Tuning a helical minibinder against RsfS

A tryptophan sits on one of the strands of the ribosomal silencing factor RsfS from Eubacteriales, in a site made up of strands, helices and loops. This protein, or possibly one domain of it, was the target for a 64-residue minibinder.

Target sequence: MLTDSKKLAMEIAKIIDDKKGQDICVLNIEHISSFADYFIIASGTSTRQVKAIADEIEDKLIEKGIFPDHKEGYDTGTWILLDYLSVVVHVFVEEERHFYNLERVWKDAINENIDKA

Starting binder: MTEEEKKQQSELYIFLRLAYLLFLMTNDKDIKKEIYRLMKEAVENGVVVSEKMKKMVEEVKRKQ

Every structure and every effect on binding described here was computed, not measured. The starting design had no dependable placement on the target, and each mutant was built on the running best and compared with it.

Y13N with R37H made no appreciable difference to predicted binding. The changes lay in the binder's first and second helices, and neither design docked convincingly, so there were no trustworthy contacts to compare. The starting design remained the running best.

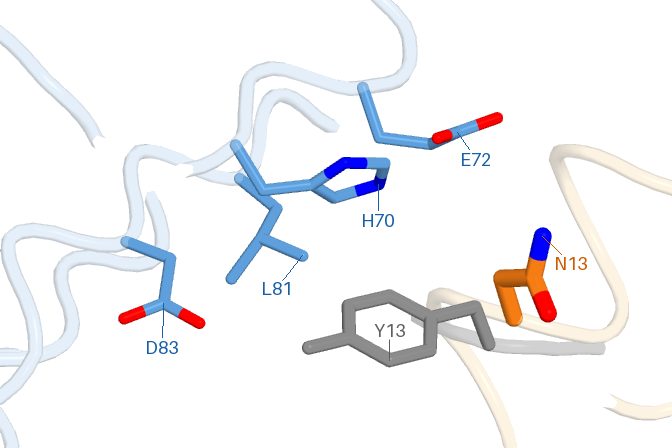
Y13N near target residues H70, E72, L81 and D83, with the old side chain gray, the new one orange and the target's residues blue, as in all close-ups. Dashes in these pictures mark polar contacts in a single prediction; some don't hold up in repeat predictions, and the text doesn't count them.

Once I14F and D28L were introduced, binding was expected to decrease. The pair enlarged a hydrophobic side chain in the first helix and removed a charge from a loop. With the binder's position still uncertain, contacts could not explain the loss, and both changes were dropped.

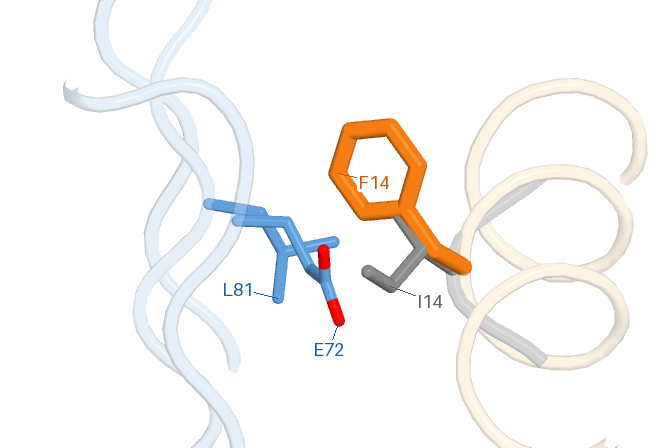
I14F near target residues E72 and L81, with the old binder laid onto the new pose.

In this binder, R17Y, L38M and K55E together boosted predicted binding. A well-defined complex now appeared. Y17, in the first helix, lay against the target's strand residues F39, L81 and V88 and hydrogen bonded to its D83. M38, in the second helix, met the target's L102, and E55, in the third, rested on its loop residue F35. Tyrosine plausibly suited a greasy patch with an acid at its edge better than arginine did, though no change could be credited alone. All three were carried forward.

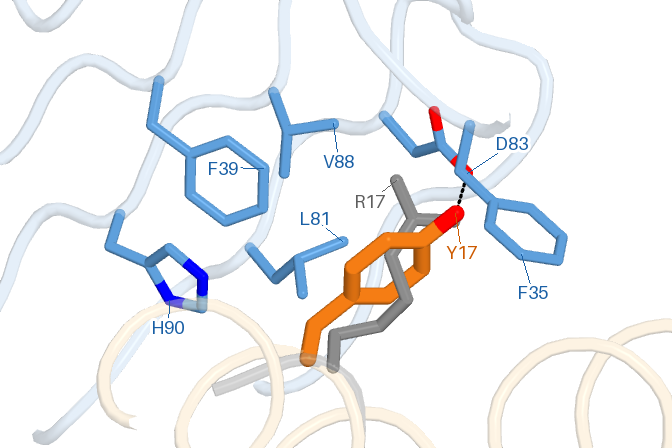
R17Y with target residues F35, F39, L81, D83, V88 and H90.

Swapping in K63Y left the binder predicted to bind much like the running best. Near the end of the third helix, lysine had hydrogen bonded to the backbone of the target's I32, and tyrosine did the same. One donor apparently served as well as the other, and K63 stayed.

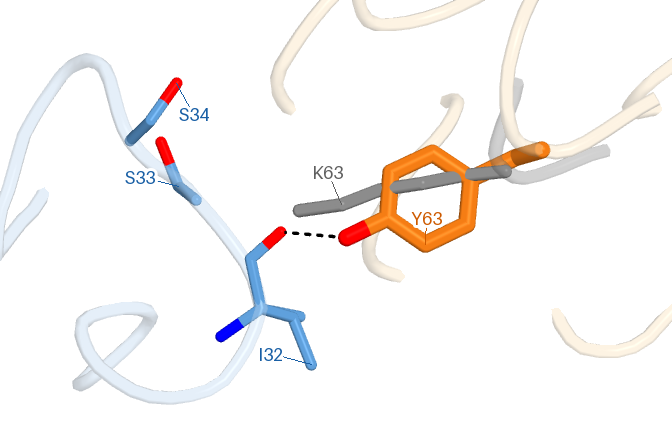
K63Y with target residues I32, S33 and S34.

Where E34L was made, the computed affinity slipped. The binder's E34, in the second helix, had made no lasting contact with the target, yet the leucine mutant could not be placed reliably. The contacts offered no explanation, and the glutamate was retained.

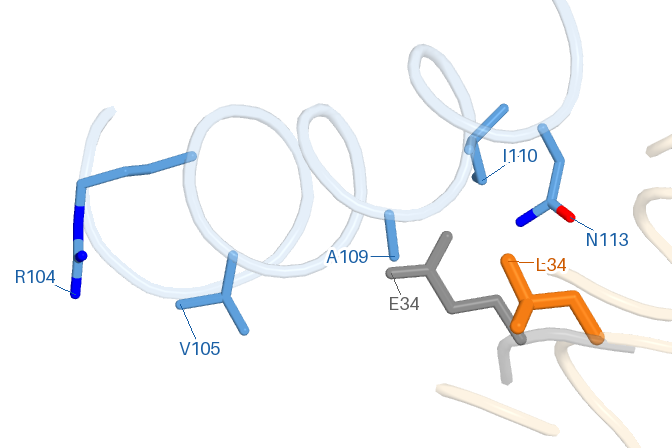
E34L near target residues R104, V105, A109, I110 and N113.

Following Y20L, modelled binding was reduced. The binder's Y20 had reached from the first helix to a target loop, hydrogen bonding to S33 and leaning on S33 and F35. Leucine has neither the ring nor the hydroxyl, which may be why the docking became uncertain. The change was discarded.

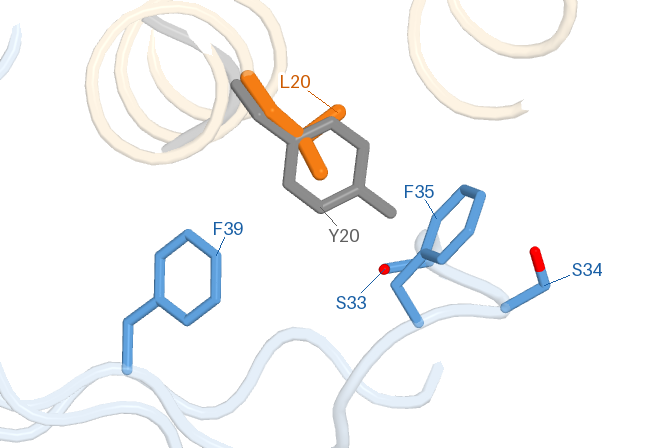
Y20L with target residues S33, S34, F35 and F39.

L18W made predicted binding far stronger. Leucine at this first-helix position had touched the target's W79, L102 and W106. Tryptophan held on to these and also reached I41, H90 and F92 on the strands. The broad indole seemed to fill an aromatic, hydrophobic hollow between sheet and helix that leucine had only partly occupied. Since this was the sole change, the gain belonged to it, and the mutant became the running best.

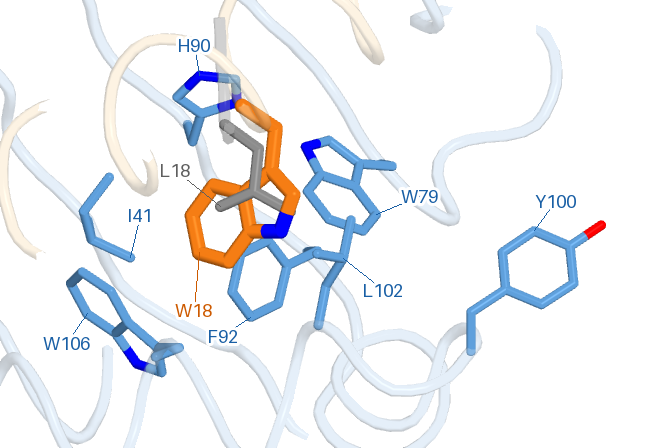
L18W with target residues I41, W79, H90, F92, Y100, L102 and W106.

With S10A in place, binding was expected to fall below that of the running best. Serine, early in the first helix, had both touched the target's E72 and hydrogen bonded to it, whereas alanine could only touch it. Elsewhere, the binder's L24 picked up the target's S33, while its E59 lost a hydrogen bond to the backbone of the target's S34. The missing hydroxyl was the likeliest cause, and serine stayed.

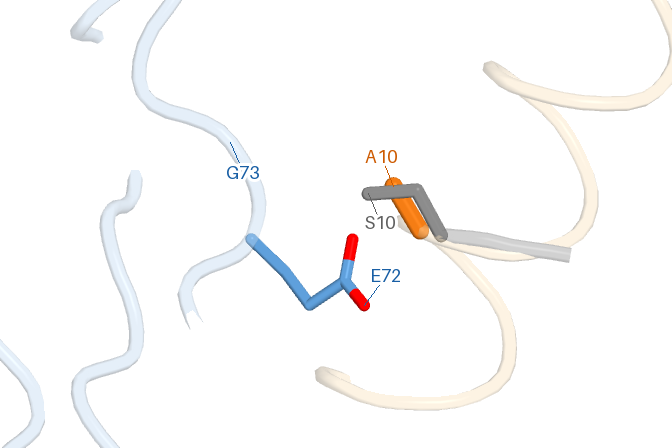
S10A with target residues E72 and G73.

The combination of W18L, K52P and E55K sharply reduced predicted binding, and no reliable complex remained. It took the indole out of the hollow, reversed the charge of a side chain resting on the target's F35, and removed K52, which had contacted F35 and formed a salt bridge with the target's D83. Proline could also have disrupted the third helix. The earlier comparison at position 18 suggested that losing tryptophan was part of the cost. None of the changes was kept.

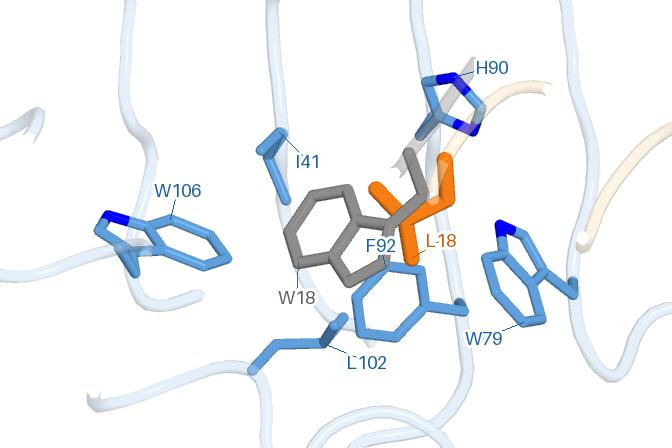
W18L with target residues I41, W79, H90, F92, L102 and W106.

Swapping in S10T and L21R gave a much weaker binder in the model. L21, in the first helix, had nestled against the target's L27, F39 and I41. Arginine instead went to the target's D83 and L85, forming a salt bridge with the former and a hydrogen bond to the backbone of the latter, and the whole binder shifted. T10 lost the bond to the target's E72 and only grazed its G73 and T76.

In the new position, the binder's Y13 let go of the target's L81 and D83, and its Y17 left F39. The binder's K7 paired with the target's E96, but its E11 came close to that same acid. A charge probably could not be accommodated where leucine had sat, although the threonine may have contributed. The mutant was set aside.

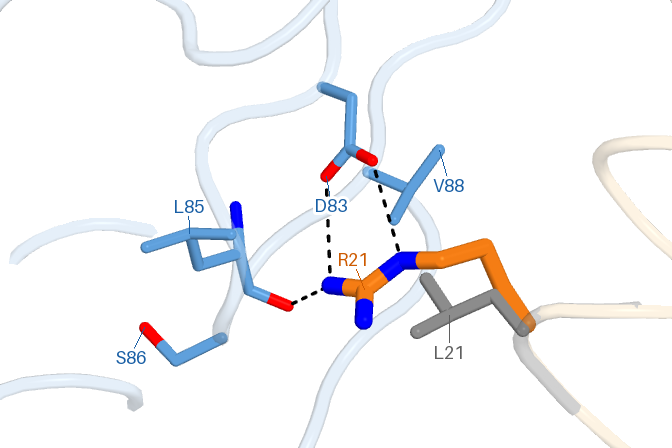
L21R with target residues D83, L85, S86 and V88, with the old binder laid onto the new pose.

Where Q9F and E59W were made, predicted affinity climbed. Q9 had formed no persistent contact, while F9 lay against the target's E72. In the third helix, E59 had touched the target's S34 and F35 and hydrogen bonded to S34. W59 preserved those contacts, apart from a bond to the S34 backbone, and extended to the target's I32. The binder's Y20 gained a bond to that backbone, while its K52 left F35 and its K63 lost the bond to I32. Added aromatic surface at both edges of the interface presumably outweighed the losses, and the two changes were carried forward together.

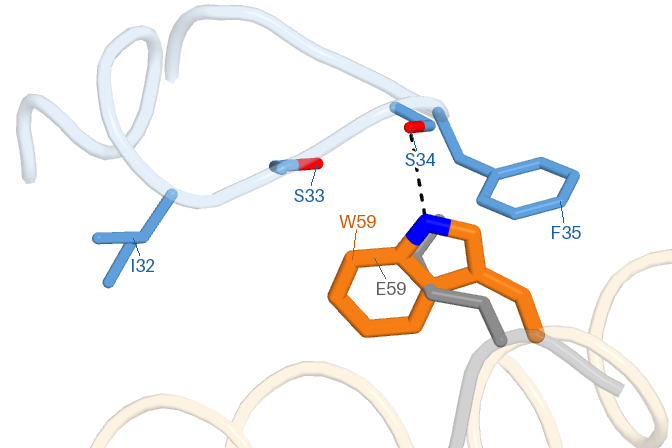
E59W with target residues I32, S33, S34 and F35.

Following Y20I, computed binding was greatly reduced. By this stage the binder's Y20 lay against the target's S33, F35 and F39, with hydrogen bonds to S33 and to the backbone of S34 and F35. Isoleucine, like leucine before it, left the docking unresolved, suggesting that hydrophobic bulk alone could not replace a ring with a polar tip. Tyrosine stayed.

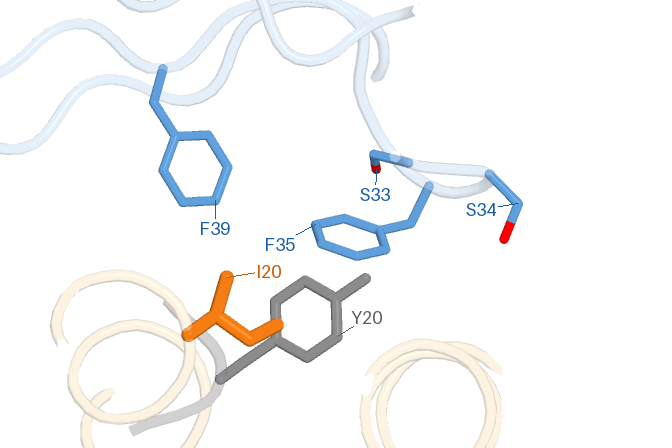
Y20I with target residues S33, S34, F35 and F39.

K52S with M56Y made predicted binding far weaker, and the complex was no longer well defined. Both changes were in the third helix. Serine could not reproduce the salt bridge from K52 to the target's D83, and a rigid tyrosine may have fitted poorly where flexible M56 had lain on the target's F35. Either could have been responsible, and both were dropped.

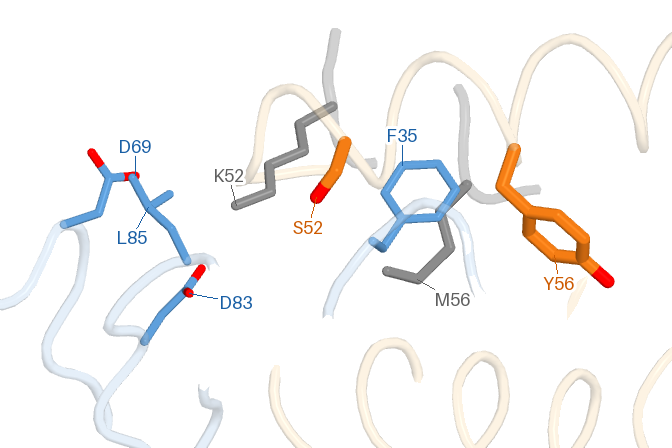
K52S and M56Y near target residues F35, D69, D83 and L85, with the mutant laid onto the earlier design's pose.

Once F15N and L21I were introduced, binding was expected to drop steeply. In the first helix, F15 had rested on the target's Y100, and L21 on its L27, F39 and I41. Asparagine gave up an aromatic contact, while beta-branched isoleucine altered the shape offered to the hydrophobic patch. The mutant lacked a credible docking that might have separated these effects, and it was not kept.

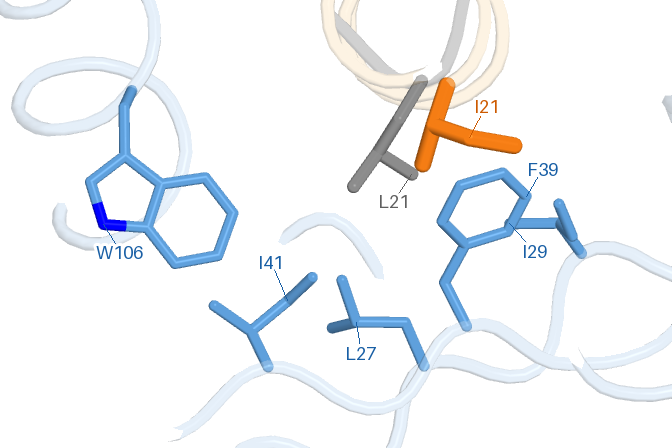
L21I near target residues L27, I29, F39, I41 and W106, with the mutant laid onto the earlier design's pose.

In this binder, Y13F, F15N and M56K greatly reduced modelled binding, again leaving its position uncertain. Y13 had lain on the target's H70, E72 and L81 and hydrogen bonded to its D83, a bond that phenylalanine cannot make. The other changes put polar side chains where hydrophobic ones had met the target's Y100 and F35. Each was a plausible liability, and the running best stood.

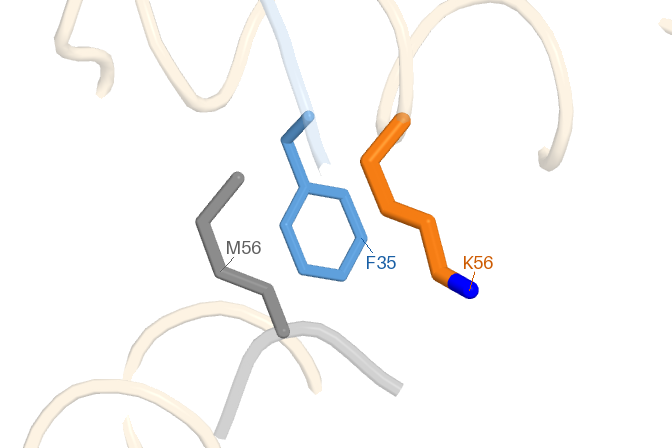
M56K near target residue F35, with the mutant laid onto the earlier design's pose.

Swapping in F9Y, F15Y and W59Y produced a far weaker predicted binder, although every ring was replaced by another ring. Y9 still met the target's E72, but Y15 contacted the target's W79 in place of Y100, and Y59 merely brushed its I32, giving up S34 and F35. The binder's Y17 also lost the target's F39, and its Y20 lost S33. New contacts from the binder's W18 to F39 and from its K52 to F35 did not compensate. A loosened hold on the target loop may have explained much of the drop, and the changes were discarded.

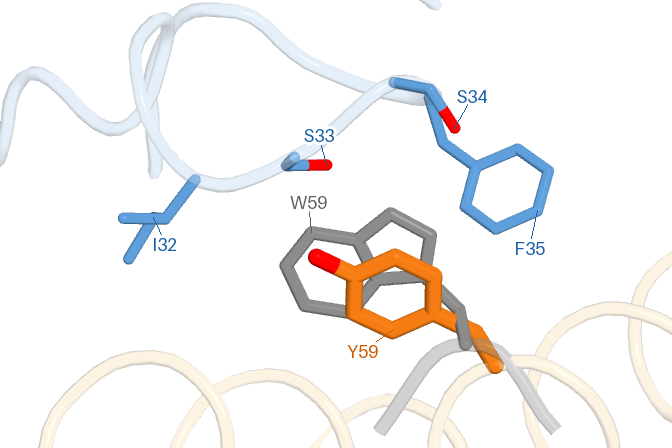
W59Y with target residues I32, S33, S34 and F35.

Where E55Q and M56K were made, the computed affinity fell a long way, and no dependable docking survived. Both of these third-helix residues had rested on the target's F35. Glutamine preserved the shape of glutamate without its charge, while lysine put a charge in place of methionine. Every mutant that replaced M56 had fared badly, which hinted that it mattered, but it was never changed alone. This pair was also dropped.

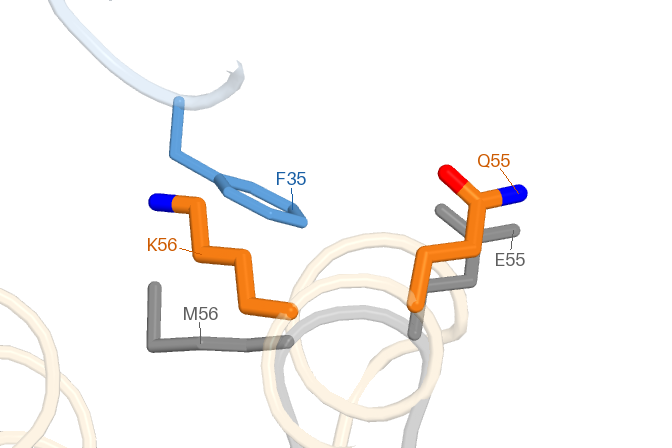
M56K and E55Q near target residue F35, with the mutant laid onto the earlier design's pose.

The best design overall was the one reached with Q9F and E59W, which also carried R17Y, L18W, L38M and K55E. It had a well-defined modelled interface and was predicted to bind far better than the start.

Final binder: MTEEEKKQFSELYIFLYWAYLLFLMTNDKDIKKEIYRMMKEAVENGVVVSEKMKEMVEWVKRKQ

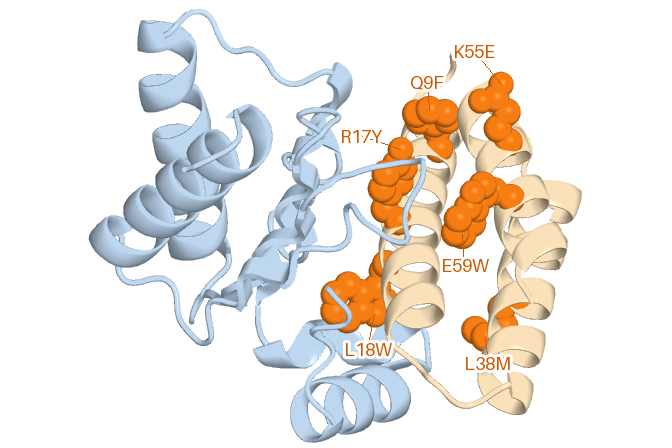
The whole final complex, with the target pale blue, the binder pale orange and the side chains that differ from the start as orange spheres.

For this target, the predictions favored a first helix that laid large hydrophobic side chains across the sheet and the neighboring helix. The clearest preference was for tryptophan at binder position 18, among the target's I41, W79, H90, F92, L102 and W106. Around it, the binder's L21 covered the target's L27, F39 and I41, its F15 met Y100, and its L22, M25, I31 and M38 lined the helical side of the site.

At the polar margins, the models favored side chains that could both pack and hydrogen bond. Single changes supported tyrosine at binder position 20, against the target's S33 to F35 loop, and serine at 10, against its E72. Evidence from combined changes pointed to tyrosines at 13 and 17 and lysine at 52 around the target's D83, phenylalanine at 9 by its E72, and E55, M56 and W59 around its F35.

The predictions argued against aliphatic replacements at binder position 20, removing the hydroxyl at 10 and putting leucine at 34. Less certainly, they also disfavored charged or polar side chains at 15, 21 and 56, proline in the third helix, and treating one aromatic ring as interchangeable with another.